A minibinder against a DUF3368 domain-containing protein

Our starting design is a minibinder of 63 residues in three helices. It lays its third helix against the target, a DUF3368 domain-containing protein from the Terrabacteria group, with further contacts from the second helix, a loop and the start of the first helix. Every structure and every effect on binding here is computed, and none is measured.

Here is the target: MIIVSNTSPINYLILIGYIHLLPELFQQIIIPKTVYRELSDASAPSPVQNWIATPPDWLKIQPVNQPSDTILDLLDPGERAAIILAQEINADLLLLDDMKARRTATERGFAITGILGILDQAATMKLIDLPVAVQSLQNTSFWASDNLFQKLLDKHSYF

And here is the starting design: NKAEQIARAKKLVKDLIDEARANGEKPSIREITAEVMEKVAEDPDDFFFMELAIFQIFKQLAQ

Predicted structure:
């Protein structure tokens, strides 16, 4: 299984203390060099910078060799790089949170998830206290509608 | 409800894997995930929650 991630899911999983979900759900995550630079940047949160300074064995960093295109140029640099890398290595799944990036990846035939899908699956597997994880995420700069957060919580009231 | 959607997804993934193998083909995770997602999604927000579940069902059944 080949899984490529953008910056956002990694950044926010670190901030809410749930980065360990990535190796628990996946064997390996690949990030473009552009995403590595974004996580390392001085403007990134200090916990994120500290974490990426010593990358774990399950995180692989790869350069992007193919050029962009006019559709991908509309995306943020990390999102663009994640989709190009996914195309180069024929990724099975992309981790993306931004709606425009998710739609672009879907149109190119990629399966995708994001931090909310990761939390949903982790809750299904009883790996997390979902209300606590959602509250932690809401205390960050991560944006999703209140309706989407409530729908996530409601899906687990039936278990 | 999610439990019912997951059960439907599991059956569909299994049937599509078995069909591909019966035809001498390698099951495609991307094609099967897309087809199953189309058939089990009940609203646009299922895009956030169901695709990873379907991907993991494929991973388990294709091993």
């Amino acid at each position: 299984m080949i899984i490529v991630s953008n910056t956002s899911p990694i950044n926010y999983l670190i901030l809410i203390g749930y980065i360990h979900l990535l190796p628990e759900l996946f064997q390996q995550i690949i990030i473009p060099k552009t995403v590595y630079r974004e996580l390392s940047d001085a403007s990134a949160p200090s916990p994120v910078q500290n974490w990426i300074a010593t990358p774990p064995d399950w995180l692989k960093i790869q350069p992007v060799n193919q050029p962009s295109d006019t559709i991908l140029d509309l995306l943020d640099p990390g999102e663009r790089a994640a989709i190009i890398l996914a195309q180069e290595i024929n990724a099975d799944l992309l981790l993306l949170d931004d709606m425009k990036a998710r739609r672009t990846a879907t149109e190119r035939g990629f399966a995708i998830t994001g931090i909310l899908g990761i939390l949903d699956q982790a809750a299904t597997m009883k790996l997390i206290d979902l209300p606590v994880a959602v509250q932690s995420l809401q205390n960050t700069s991560f944006w999703a509608s209140d309706n989407l957060f409530q729908k996530l919580l409601d899906k687990h009231s039936y278990f | 409800n999610k439990a019912e959607q997951i059960a439907r997804a599991k059956k569909l993934v299994k049937d599509l894997i078995d069909e591909a193998r019966a035809n001498g083909e390698k099951p495609s995770i991307r094609e099967i995930t897309a087809e199953v997602m189309e058939k089990v999604a009940e609203d646009p927000d299922d895009f956030f929650f169901m695709e990873l579940a379907i991907f993991q069902i494929f991973k388990q059944l294709a091993q």

Each candidate is made from the best design so far, which we call the parent, and is compared with it.

Candidate 1. We begin with K2D, in the first helix. The lysine forms a salt bridge with target D120, hydrogen-bonds to T124 and lies against K155. For K2D, the predicted outcome is a large gain of affinity. The aspartate gives up D120 and T124 but forms a salt bridge with target K155, while binder R30 comes to rest on target D92. Replacing a like-charged pair with an opposite pair probably outweighs the lost bonds. This becomes the parent.

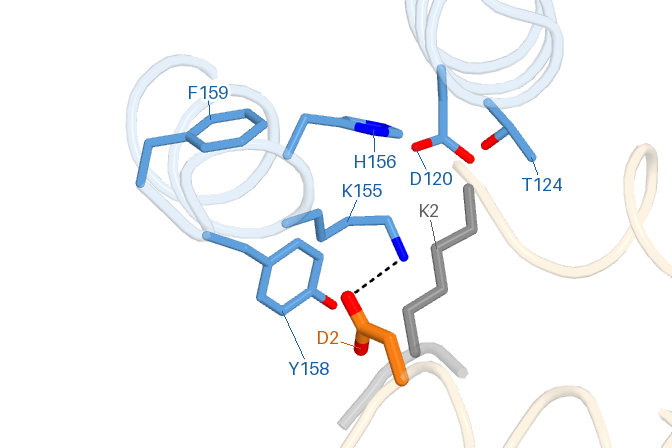
K2D near target D120, T124 and K155, with the old side chain in gray, the new one in orange and target residues in blue. The close-ups each come from a single predicted structure, whose polar contacts are dashed; the text counts only contacts that most of the models share.

Candidate 2. Next is F58L, in the third helix, where the phenylalanine leans on target M1. If F58L is introduced, binding is expected to be greatly impaired. The leucine keeps no lasting contact with the target, although binder T33 now meets target A111. The smaller side chain may simply fall short of the methionine. We keep the parent.

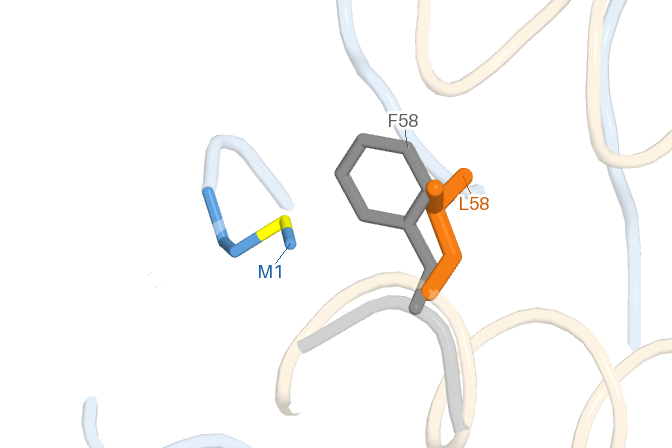
F58L beside target M1.

Candidate 3. In the same helix, Q56T replaces a glutamine that only grazes target L25, F26 and Q121. With Q56T, the binder ends up with far worse predicted binding. It can no longer be placed reliably on the target, so we have no new contacts to read. Such light contacts hardly explain the loss, though the branched side chain of threonine may suit the helix poorly. The parent stays.

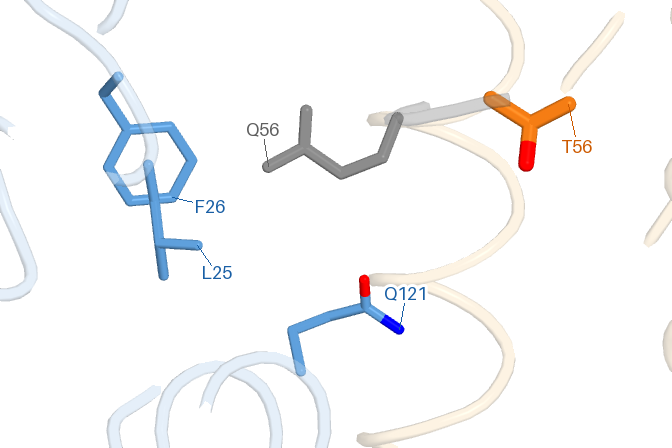
Q56T, overlaid on the parent's pose, with target L25, F26 and Q121.

Candidate 4. Now we take two third-helix mutations together, L52E and K59G. The leucine sits among target F26, T113, I118 and Q121. The lysine rests on target M1 and hydrogen-bonds to Q27 and the backbone of L25. The pair is predicted to make the binder bind far worse, and no trustworthy arrangement of the complex emerges. Burying a charge in a largely nonpolar site is costly, and glycine loosens helices, so either mutation could be responsible. Neither is kept.

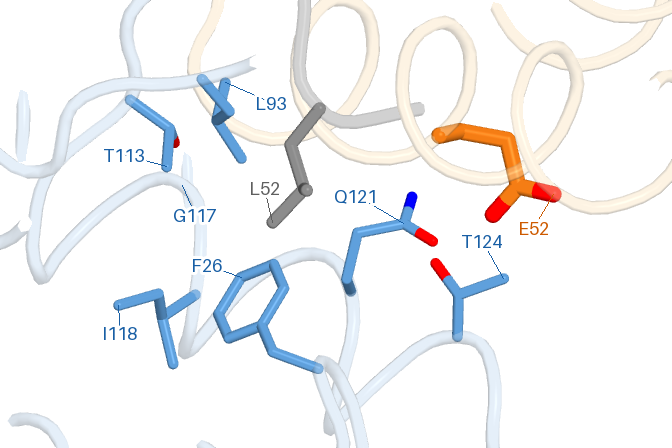
L52E, overlaid on the parent's pose, among target F26, T113, I118 and Q121.

Candidate 5. F47E lies early in the third helix, where the phenylalanine hydrogen-bonds to target R102 through its backbone. As far as predicted binding goes, F47E is beneficial. The glutamate preserves that bond and adds a salt bridge to the same arginine, though binder F58 loses its contact with target M1. The likely reason is that an acid makes use of a nearby positive charge that the ring left unpaired. We carry F47E forward.

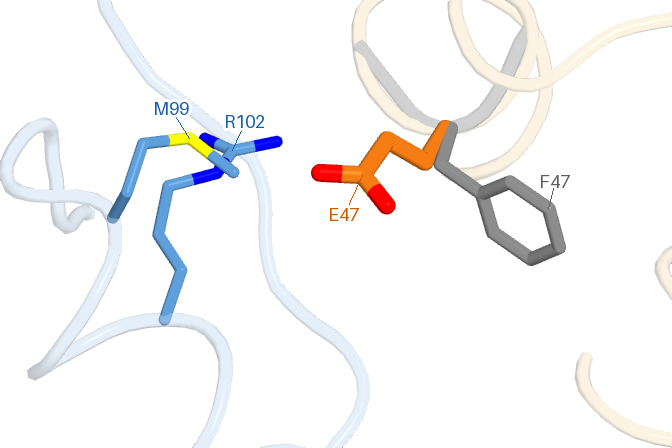
F47E with target M99 and R102.

Candidate 6. Here D15E, in the first helix, comes with A53R, in the third. The aspartate has no regular partner on the target, and the alanine just brushes target Q121. For this pair, the predicted outcome is a gain of affinity. Binder E15 remains out of contact, while R53 forms a salt bridge with target D120, despite coming close to the positive K155. Elsewhere, binder D45 takes over from D46 in pairing with target K151, binder Q56 settles against target Q121, and binder E47 loses its salt bridge. The arginine is the more plausible contributor, but neither mutation is tested alone. Both enter the parent.

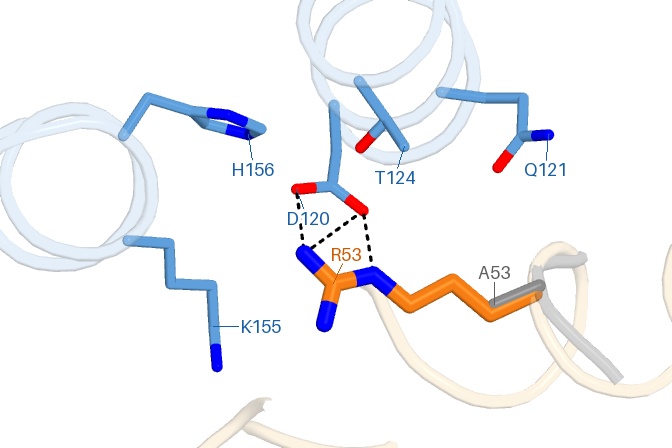
A53R with target D120, Q121, T124 and K155.

Candidate 7. D45P sits at the start of the third helix. The aspartate lies against target L148 and K151 and forms a salt bridge with that lysine. If D45P is introduced, the computed verdict is a severe impairment of binding. Proline still touches both residues but has no charge to offer. Binder L52 also slips off target I118, while binder D46 pairs with target K155. The missing salt bridge, perhaps with a shift of the helix, may account for the loss. The aspartate stays.

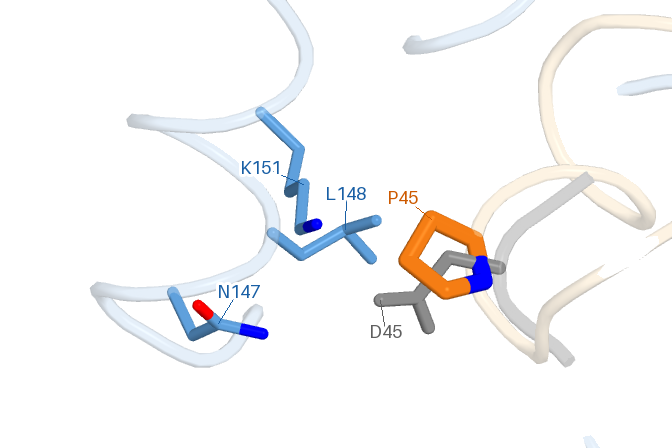
D45P with target N147, L148 and K151.

Candidate 8. One turn along, F48L changes a ring that nestles against target M99, R102 and L148, in a residue whose backbone hydrogen-bonds to that of target G117. As for F48L, the modelled binder ends up binding much worse. Of these contacts, the leucine retains only L148. Being hydrophobic is apparently not enough here, and the site seems to need the breadth of the ring. The parent is unchanged.

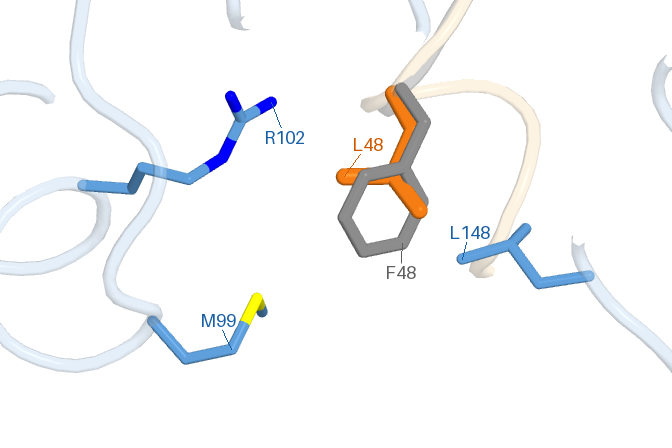
F48L with target M99, R102 and L148.

Candidate 9. R53S and Q56F come together in the third helix. The arginine pairs with target D120 near K155, and the glutamine rests on target Q121. By prediction, these mutations make the binder bind far worse. The phenylalanine spreads over target L25, F26, T113 and Q121, but the serine scarcely reaches D120 or K155. Other contacts rearrange: binder D45, D46 and L52 gain polar interactions, while D2 and D43 lose their salt bridges and I29 leaves target M1. Lost charge pairing may outweigh the added packing, though we cannot separate the two mutations. We keep neither.

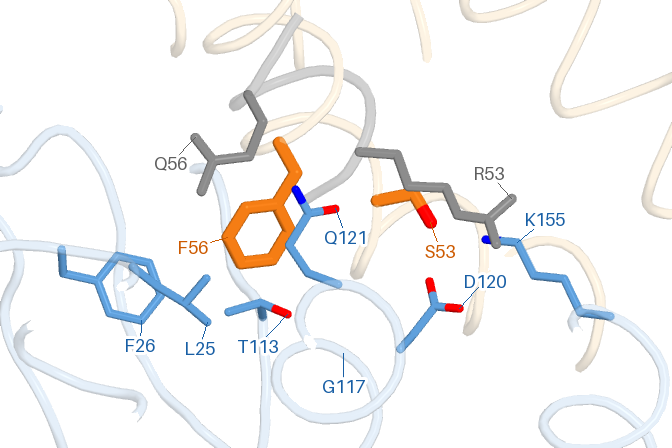
R53S and Q56F with target L25, F26, D120, Q121 and K155.

Candidate 10. S28D is in the loop before the second helix, where the serine makes no persistent contact with the target. As far as binding goes, S28D is predicted to be about neutral. The aspartate finds no partner either, which presumably explains why the added charge matters so little. We stay with the parent.

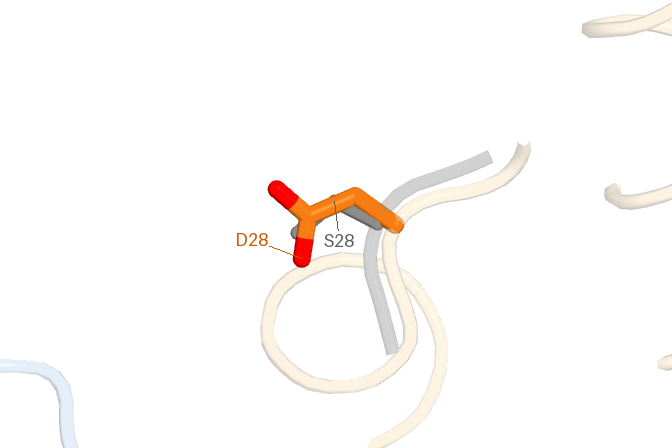
S28D, with no target residue near enough to be drawn.

Candidate 11. With F48P we return to the phenylalanine that contacts target M99, R102 and L148 and bonds to the backbone of G117. For F48P, the predicted outcome is a large loss of affinity. Proline only skims the site. Nearby, binder D45 loses target L148 and its salt bridge to K151, and binder E47 loses its backbone bond to target R102. Like leucine, proline lacks the aromatic ring, and it also has no backbone hydrogen to donate, which probably adds to the disruption. Phenylalanine stays.

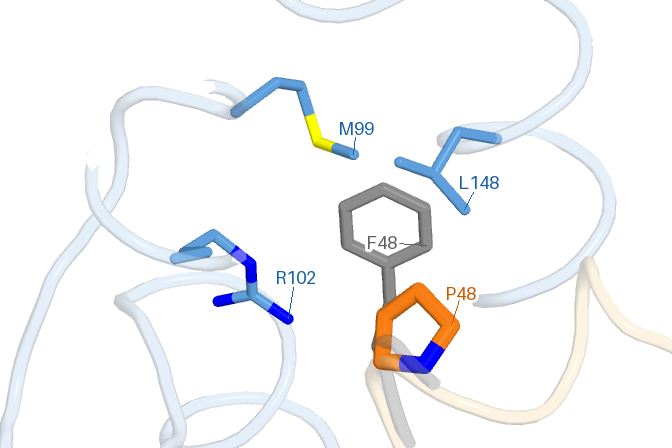
F48P with target M99, R102 and L148.

Candidate 12. Next door, F49Q replaces a ring surrounded by target L116, D120, L148, L152 and K155. If F49Q is introduced, we expect binding to be strongly impaired. The calculation yields no dependable placement of the binder. A polar amide is probably a poor substitute for an aromatic ring among those leucines. The parent stands.

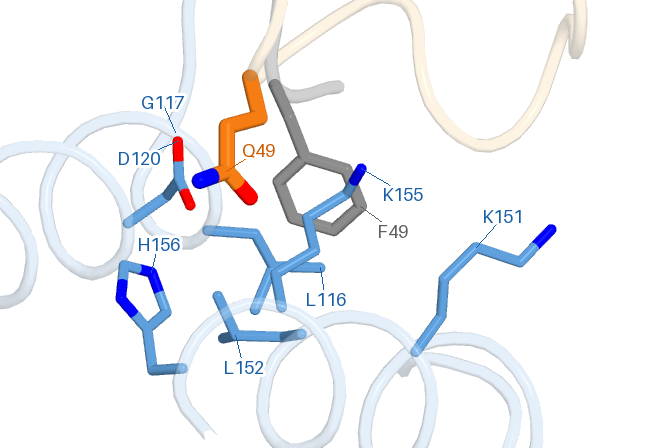
F49Q, overlaid on the parent's pose, with target L116, D120, L152 and K155.

Candidate 13. D46Q, early in the third helix, changes an aspartate that makes only glancing contact with target K155. With D46Q, the binder ends up binding far worse in the prediction. The glutamine has no stable contact, and binder E47 loses its backbone bond to target R102. The contacts do not fully explain so large an effect. An acid here may stabilize the start of the helix or attract the nearby target lysines. We keep the aspartate.

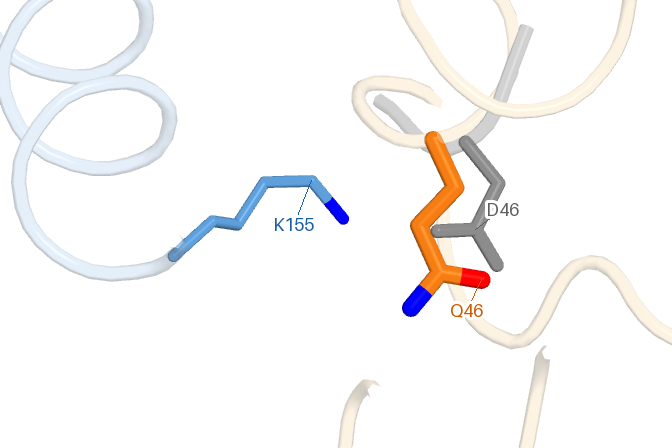
D46Q beside target K155.

Candidate 14. Back in the first helix, D2H replaces the aspartate that forms a salt bridge with target K155. D2H is predicted to make the binder bind worse. The histidine lies against K155 and hydrogen-bonds to it, while binder R53 moves away from that lysine and bonds to target T124. A mostly neutral ring seems a weaker partner for the lysine than an acid, consistent with the preference for aspartate over lysine here. The parent is retained.

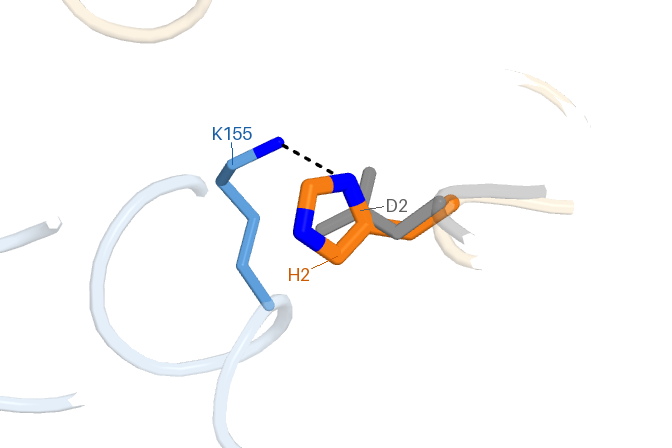
D2H beside target K155.

Candidate 15. Now D2L is combined with F55S, in the third helix. The aspartate pairs with target K155, and the phenylalanine covers target M1, D92 and L93. As far as computed binding goes, the combination is highly detrimental. The leucine touches K155 without a salt bridge, and the serine hardly reaches the target. Binder E51 loses its hold on target A111 and I112, although binder D46 and R53 gain polar contacts. Both the lost charge and the lost ring could contribute. Neither mutation goes forward.

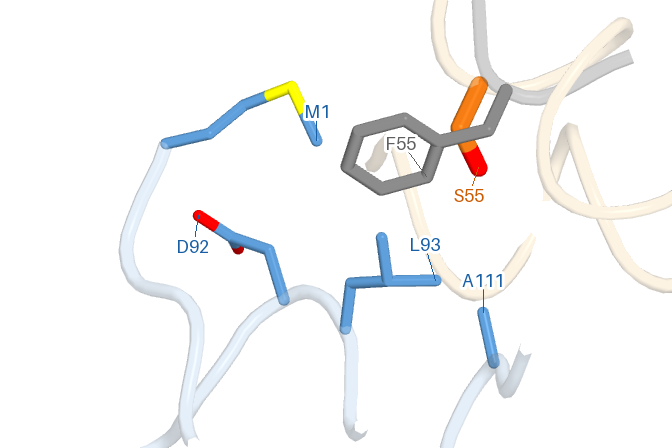
F55S with target M1, D92, L93 and A111.

Candidate 16. E51S and K59R both lie in the third helix. The glutamate rests on target A111 and I112 and hydrogen-bonds to the I112 backbone, while the lysine touches target M1. For this pair, the predicted outcome is essentially no change in affinity. The serine keeps the hydrogen bond but loses the packing. The arginine keeps M1 and bonds to the backbone of target L25, and binder R30 loses a hydrogen bond to target N90. Small gains and losses may cancel. The parent stays.

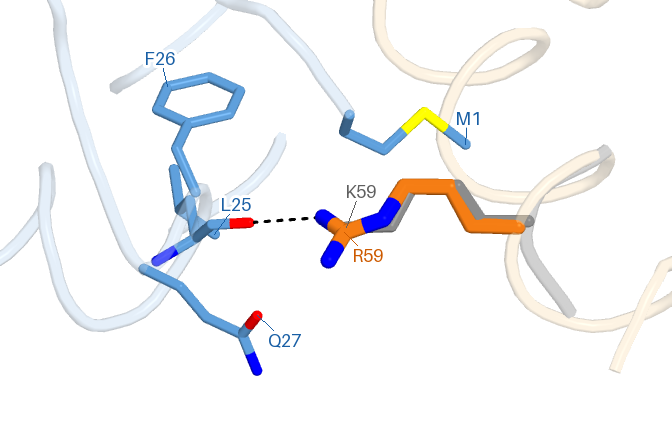
K59R with target M1, L25, F26 and Q27.

Candidate 17. A34L is in the second helix, where the alanine has no sustained contact with the target. If A34L is introduced, the predicted verdict for binding is an improvement. The leucine lies against target G109, F110 and A111, and binder E47 regains its salt bridge with target R102. The longer nonpolar side chain probably fills space beside this target loop that alanine cannot reach. We carry it forward.

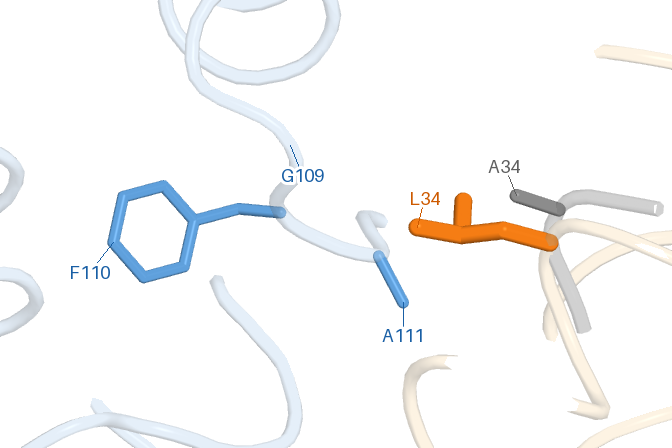
A34L with target G109, F110 and A111.

Candidate 17 is the best of the series. It carries K2D, D15E, A34L, F47E and A53R, and is predicted to bind far better than the starting design, with a confidently modelled interface.

Here is its sequence: NDAEQIARAKKLVKELIDEARANGEKPSIREITLEVMEKVAEDPDDEFFMELRIFQIFKQLAQ

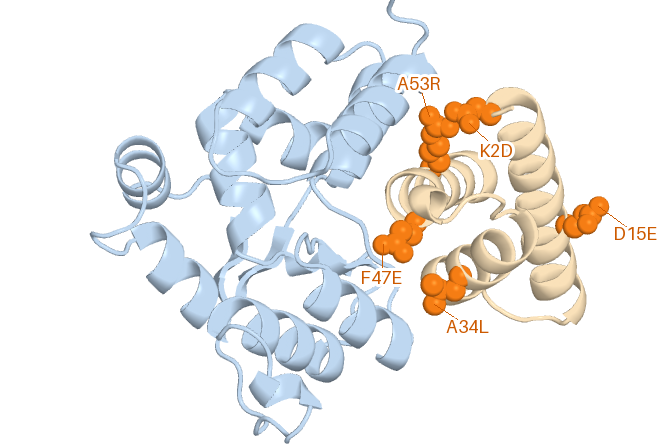
The whole final complex, with the target in pale blue, the binder in pale orange and the side chains that differ from the start as orange spheres.

So what does this target want from a binder? The predictions favor a hydrophobic face on the third helix, with aromatic rings at binder position 48, against target M99, R102 and L148, and at 49, among the target leucines. Binder L52 and F55 complete that face, though they are changed only in paired mutations. Phenylalanine is also favored over leucine at 58, even though its target contact does not persist. On the second helix, leucine at 34 extends the packing to the target loop around F110.

Around this core, the predictions favor acids facing the target's positive charges: binder position 2 toward K155, 45 toward K151 and 47 toward R102. They also favor keeping binder D46 and Q56, for reasons the contacts leave unclear. An arginine at 53, facing target D120, is favored in company with D15E. Binder position 28 tolerates an acid, and 51 and 59 tolerate serine and arginine together. What the predictions tell us to avoid is shrinking the core side chains or making them polar, removing the acids near the target lysines, and putting proline at 45 or 48 or threonine at 56.